# Antibody substitutions against a Tevenvirinae phage protein

The target is a Tevenvirinae phage protein, possibly one domain of it: MTDITKQELVWITPIEYADRYIVSAANRYFKADGSELIIPCVRHYSREHHHIIDLLLESGQIQSKMAYDLNQGFIDQYSNYWTRKEALIIATNANQIGRHRPKTWPEDELFSEDLY

The starting Fv, with heavy chain (HC) and light chain (LC) each numbered sequentially: VH: EVQLQESGPSLVKPSQTLSLTCSVTGDSVRSNFWSWIRKFPGNKLEYMGYIYSEGDTTYHPSLKSRISITRDTSKNQYYLQLNSVTTEDTATYYCASSNLEVWGAGTTVTVSS VL: DIVLTQSPATLSVTPGDSVSLSCRASQSIGKALHWYQQKSHESPRLLIKYVNELASGIPSRFSGSGSGTDFTLSINSVETEDFGMYFCQQDYEDPLTFGGGTKLEIK

Every structure here is modeled, so read each binding effect as a prediction rather than a measurement.

## Round 1: HC Y to D at position 52, S to G at position 98, N to D at position 99

Problem: True or false: this variant is predicted to bind less tightly than the reference, our best design so far.

Solution: True, so the starting design remains the reference. In CDR-H2, Y52 lies against target Y45 and H50 and hydrogen-bonds to H50, whereas aspartate only grazes Y45. In CDR-H3, G98 gives up a hydrogen bond to target D69, while D99 gains a salt bridge to target K6. The lost ring may outweigh that gain.

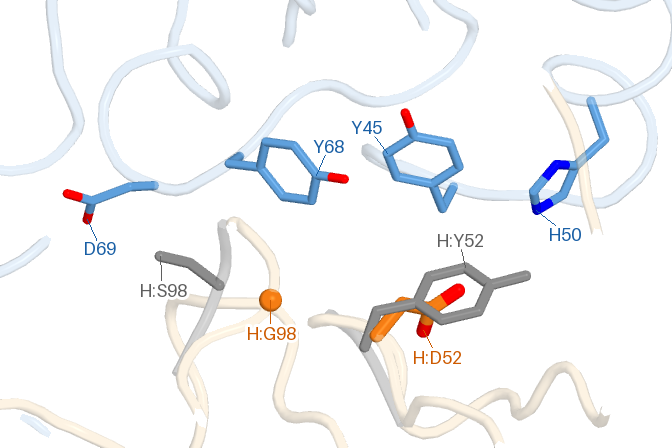
HC Y to D at position 52 and S to G at position 98 near target Y45, H50, Y68 and D69, with old side chains gray, new ones orange and target residues blue. Here and below, any dashes link polar atoms that lie close in one sampled model; the text goes by what most predictions agree on, which may be fewer bonds.

## Round 2: HC S to K at position 31

Problem: Is predicted binding impaired by this substitution?

Solution: Not at all; it improves, and K31 enters the reference. Like serine, this CDR-H1 lysine touches target R84 and F111, but it also forms a salt bridge with target E109. That charge pairing probably outweighs the hydrogen bonds lost at HC R30 and S98.

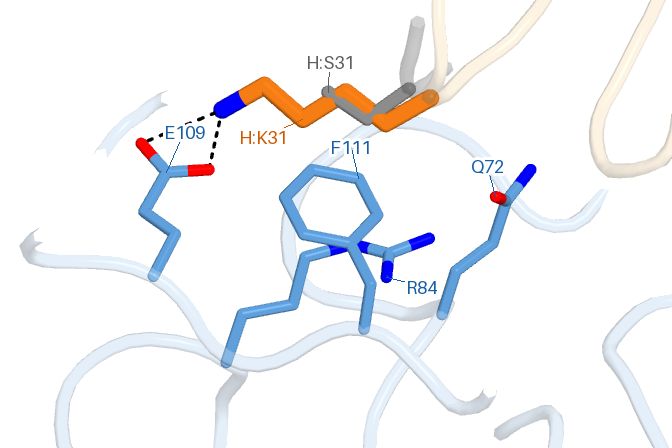
HC S to K at position 31, with target R84, E109 and F111.

## Round 3: HC N to R at position 32, F to V at position 33, Y to K at position 52

Problem: Would you expect this variant to keep, gain or lose binding?

Solution: It is likely to lose a great deal. In the reference, N32 hydrogen-bonds to target D69, F33 nestles against target Y45, M66 and Y68, and Y52 engages target H50. The variant yields no reliable bound structure, so we can only suspect that removing two rings costs too much packing.

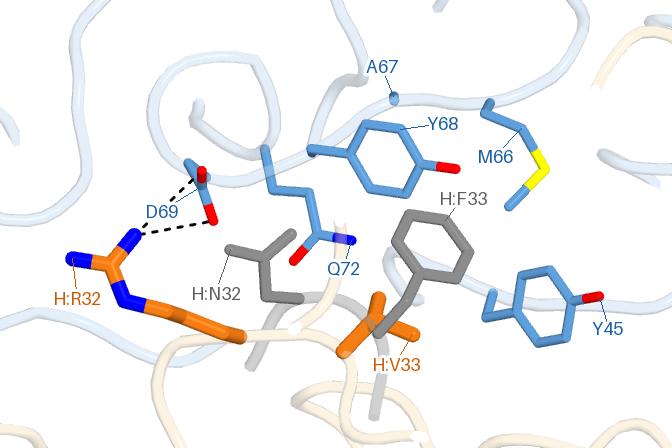
HC N to R at position 32 and F to V at position 33, with target Y45, M66, Y68 and D69.

## Round 4: LC G to Y at position 30

Problem: True or false: this substitution weakens predicted binding.

Solution: False; it is roughly equal, and the reference stands. Glycine in CDR-L1 only brushes target Q63, while tyrosine rests against it. LC D94 meanwhile loses packing with target K65, perhaps canceling the gain.

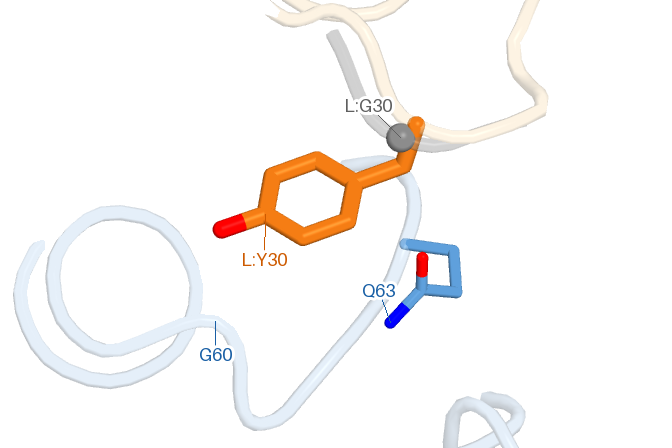
LC G to Y at position 30, with target G60 and Q63.

## Round 5: HC S to G at position 98; LC K to N at position 31, E to D at position 93

Problem: Do these substitutions impair modeled binding?

Solution: No, they enhance it, and all three carry forward. In CDR-L3, E93 hardly reaches target L57, but the shorter D93 sits against it and forms a salt bridge with target K65. LC Y92 also gains a backbone hydrogen bond to K65. HC G98 and LC N31 make little contact, so D93 is the plausible contributor, though it is not tested alone.

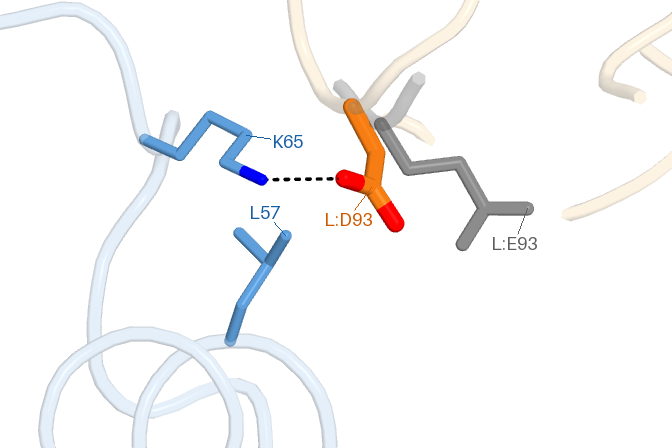
LC E to D at position 93, with target L57 and K65.

## Round 6: HC Y to I at position 50, Y to G at position 52, G to A at position 98

Problem: Should we expect binding to be kept, gained or lost?

Solution: Expect a large loss. In CDR-H2, I50 trades contact with target M66 for target Y45, and G52 has no side chain to engage target H50. A98 adds little. New hydrogen bonds from HC E54 apparently cannot make up for two missing rings.

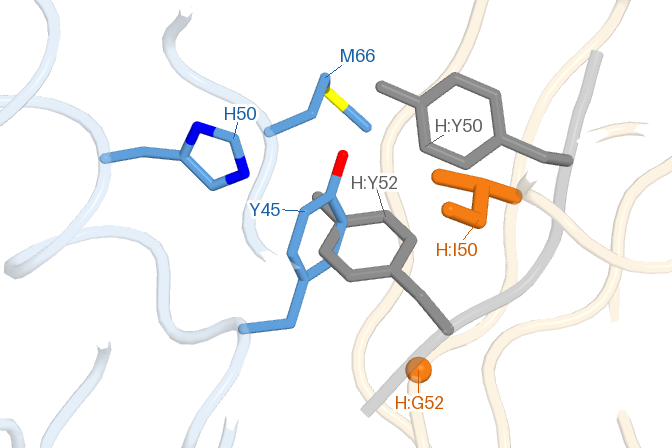
HC Y to I at position 50 and Y to G at position 52, with target Y45, H50 and M66.

## Round 7: HC Y to F at position 50, E to D at position 54; LC Y to F at position 92

Problem: True or false: this variant is computed to bind less tightly than the reference.

Solution: True, by a wide margin. HC F50 loses target M66, and LC F92 lacks the hydroxyl to hydrogen-bond with the target L57 backbone. LC D91 also loses its bonds to target S64 and Y68. Although HC D54 gains bonds to the backbone of target H44 and Y45, these conservative changes together seem to loosen the light chain's hold.

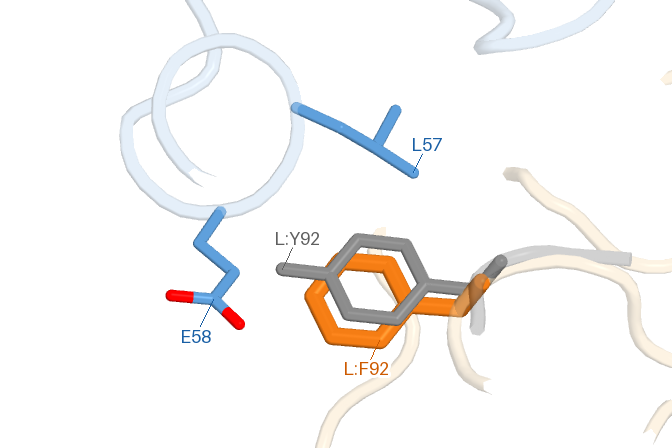
LC Y to F at position 92, with target L57 and E58 and the old binder overlaid on the new pose.

## Round 8: HC S to D at position 28, Y to A at position 50; LC N to R at position 31

Problem: Is predicted binding impaired here?

Solution: Yes, it is. HC S28 in CDR-H1 rests on target W105 and P106, which aspartate only skims, perhaps because a charge suits that nonpolar surface poorly. HC A50 loses target M66, and LC R31 finds no lasting partner.

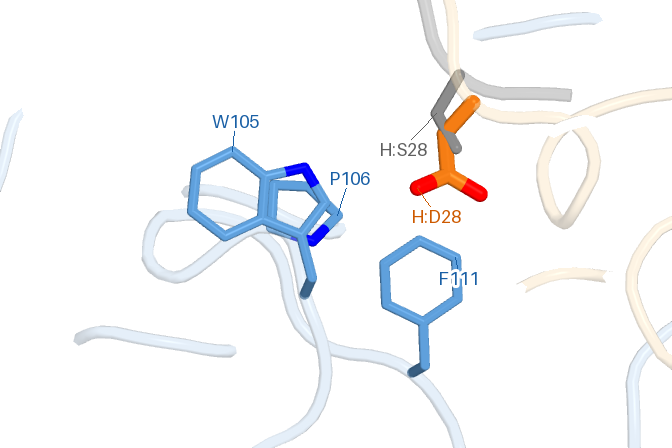
HC S to D at position 28, with target W105, P106 and F111.

## Round 9: HC F to Y at position 33, G to E at position 98; LC Y to M at position 92

Problem: Is this variant expected to keep, gain or lose binding?

Solution: It is likely to lose heavily. HC Y33 keeps phenylalanine's packing and adds hydrogen bonds to target Y45 and A67. LC M92 still touches target L57 but loses the hydrogen bond to it and the contact with target Q63. HC E98 packs against target Y68 but brings negative charge beside target D69, a plausible source of repulsion.

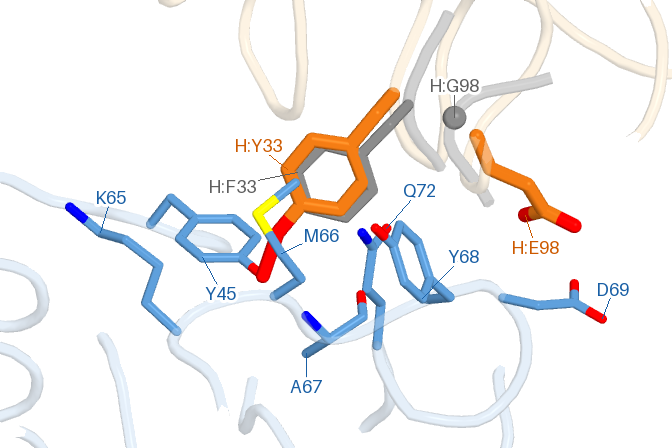
HC F to Y at position 33 and G to E at position 98, with target Y45, A67, Y68 and D69.

## Round 10: HC R to L at position 30, Y to R at position 52; LC D to Q at position 91

Problem: True or false: these substitutions lower predicted affinity.

Solution: True, sharply. In the reference, HC R30 forms a salt bridge with target E113, HC Y52 engages target H50, and LC D91 hydrogen-bonds to target S64 and Y68. With all three replaced, the model cannot place the antibody reliably, so there are no new contacts to interpret.

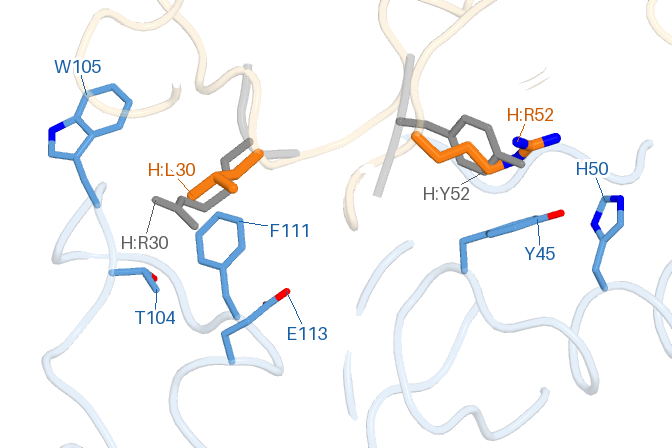
HC R to L at position 30 and Y to R at position 52, with target H50, W105 and E113.

## Round 11: HC R to L at position 30, G to A at position 98; LC Y to A at position 92

Problem: Does modeled binding suffer?

Solution: Yes, it weakens. HC L30 keeps arginine's packing on target T104 and F111 but loses its bonds to target W105 and E113. LC A92 retains only the backbone bond to target K65, leaving L57 and Q63. These losses probably exceed what HC A98 gains against target Y68.

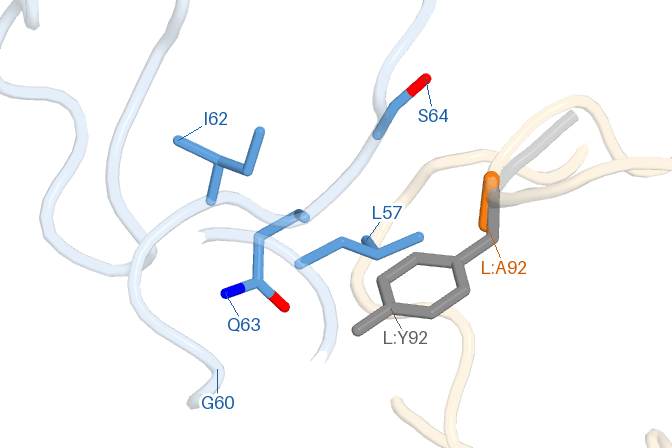
LC Y to A at position 92, with target L57 and Q63.

## Round 12: HC R to K at position 30, N to G at position 32; LC D to K at position 94

Problem: What do you predict: binding kept, gained or lost?

Solution: A steep loss is predicted. HC K30 preserves arginine's bonds to target W105 and E113, so suspicion falls elsewhere. HC G32 abandons target D69, and LC K94 in CDR-L3 turns a salt bridge with target K65 into a meeting of positive charges.

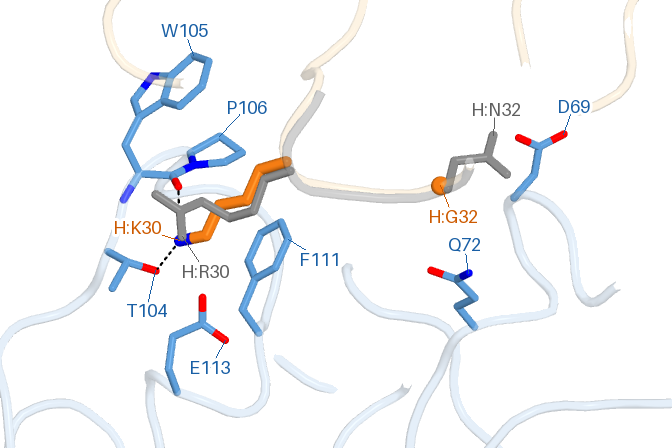
HC R to K at position 30 and N to G at position 32, with target D69, W105 and E113.

## Round 13: HC K to W at position 31, Y to F at position 50, D to Y at position 56

Problem: True or false: this variant is modeled as a weaker binder than the reference.

Solution: True, much weaker, and it binds in a different orientation. W31 forfeits the salt bridge to target E109 and lies against target R101 and E113. F50 moves from target M66 to Y45, while Y56 in CDR-H2 gains a hydrogen bond to target H50. The new aromatic contacts seem a poor trade for the original fit.

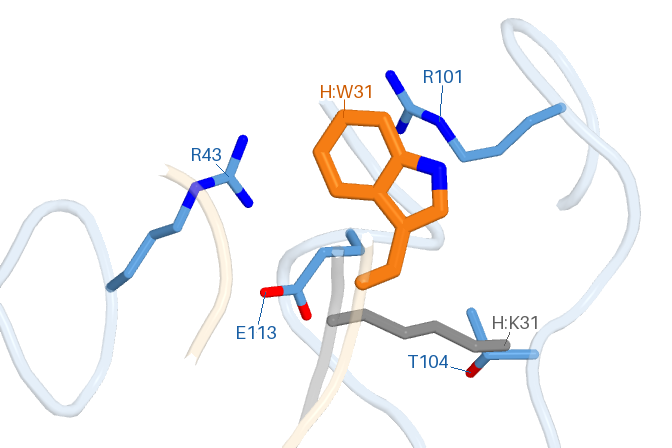
HC K to W at position 31, with target R101 and E113 and the old binder overlaid on the new pose.

## Round 14: HC G to M at position 98; LC D to Y at position 91, D to Q at position 93

Problem: Do these substitutions harm predicted binding?

Solution: Yes, severely. LC Y91 touches target S64 and M66 but loses the hydrogen bonds to S64 and Y68. Neutral LC Q93 gives up the salt bridge to target K65, and HC M98 scarcely meets target Y68. CDR-L3 appears to depend on these polar links.

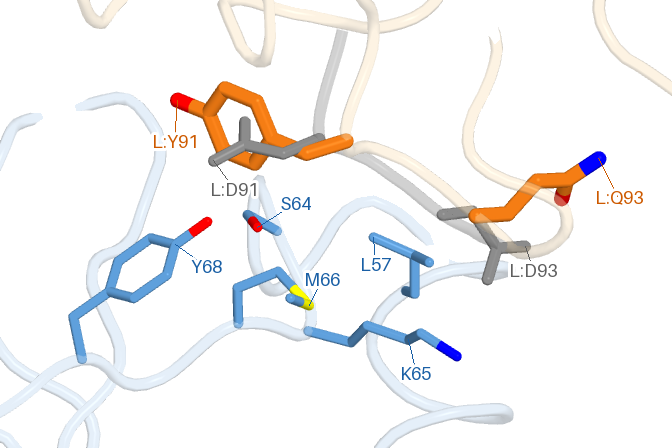
LC D to Y at position 91 and D to Q at position 93, with target S64, K65 and Y68.

## Round 15: HC N to D at position 99; LC G to Y at position 30, Y to M at position 92

Problem: Is this combination likely to keep, gain or lose binding?

Solution: It is likely to gain, and it becomes the reference. LC Y30 now lies against target L57, G60 and Q63 and takes over Y92's hydrogen bond to the L57 backbone, while LC M92 still touches L57. HC D99 stays against target Y68, and HC K31 adds a salt bridge to target D69. Since Y30 alone is neutral in round 4, the slimmer methionine may be making room for it.

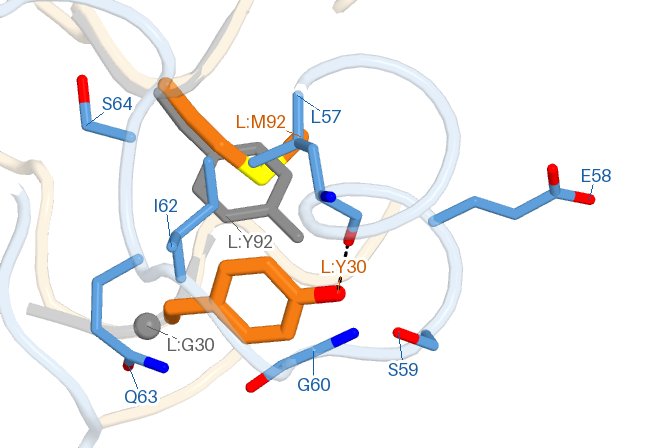
LC G to Y at position 30 and Y to M at position 92, with target L57, G60 and Q63.

## Round 16: HC K to P at position 31; LC M to L at position 92, D to S at position 94

Problem: True or false: predicted binding falls below that of the reference.

Solution: True, far below. LC L92 reproduces methionine's contacts, but HC P31 loses the salt bridges to target D69 and E109, and LC S94 loses the one to target K65. The missing charge pairs are the likeliest cause.

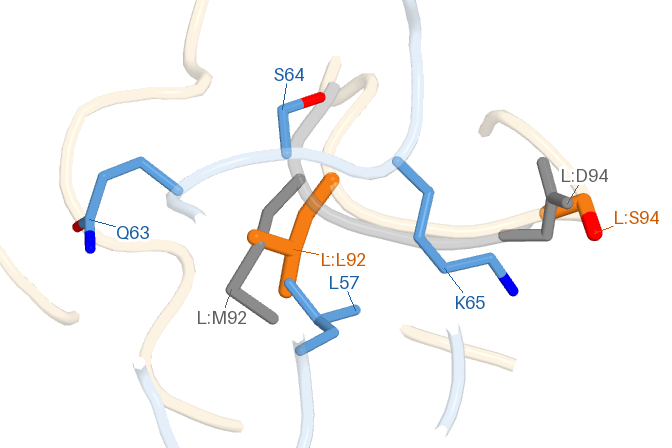
LC M to L at position 92 and D to S at position 94, with target L57 and K65.

## Round 17: HC D to F at position 99

Problem: Is computed binding impaired by this substitution?

Solution: Yes, greatly. Phenylalanine adds target M66 to aspartate's contact with Y68, but the antibody shifts and HC K31 loses its packing on target R84. The ring may be too bulky for this part of CDR-H3.

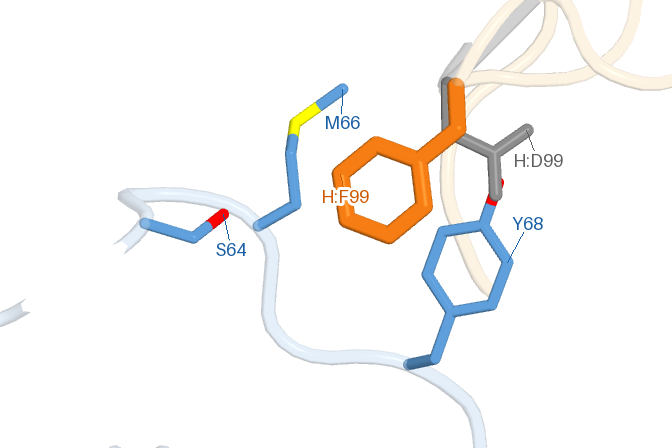
HC D to F at position 99, with target M66 and Y68 and the old binder overlaid on the new pose.

## What this target wants from a binder

The best design comes from round 15 and is predicted to bind far better than the start, with a confidently modeled interface. It carries HC K31, G98 and D99, and LC Y30, N31, M92 and D93.

Its sequence is: VH: EVQLQESGPSLVKPSQTLSLTCSVTGDSVRKNFWSWIRKFPGNKLEYMGYIYSEGDTTYHPSLKSRISITRDTSKNQYYLQLNSVTTEDTATYYCASGDLEVWGAGTTVTVSS VL: DIVLTQSPATLSVTPGDSVSLSCRASQSIYNALHWYQQKSHESPRLLIKYVNELASGIPSRFSGSGSGTDFTLSINSVETEDFGMYFCQQDMDDPLTFGGGTKLEIK

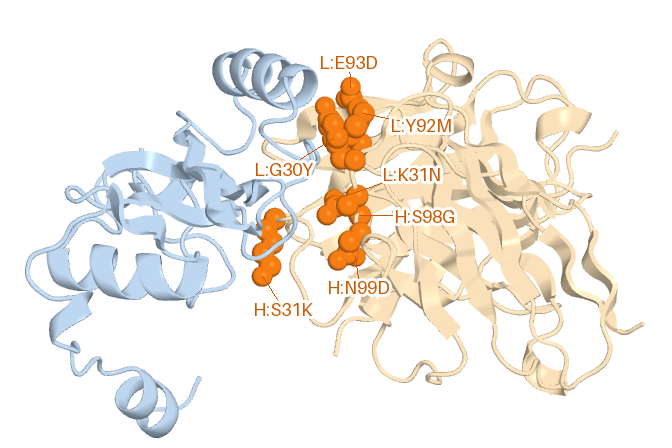
The final complex, with the target pale blue, the binder pale orange and side chains that differ from the start as orange spheres.

The predictions favor matched charges: lysine at HC 31 for target E109 and D69, the only gain isolated by a single substitution, and aspartates at LC 93 and 94 for target K65. They favor keeping HC F33, Y50 and Y52 against target Y45, H50 and M66, along with the hydrogen bonds of HC R30, HC N32 and LC D91. Near target L57, they favor LC Y30 paired with M92.

They disfavor a bulky ring at HC 99 and, on evidence from combined substitutions, negative charge at HC 98, positive charge at LC 94 and loss of the CDR-H2 tyrosines.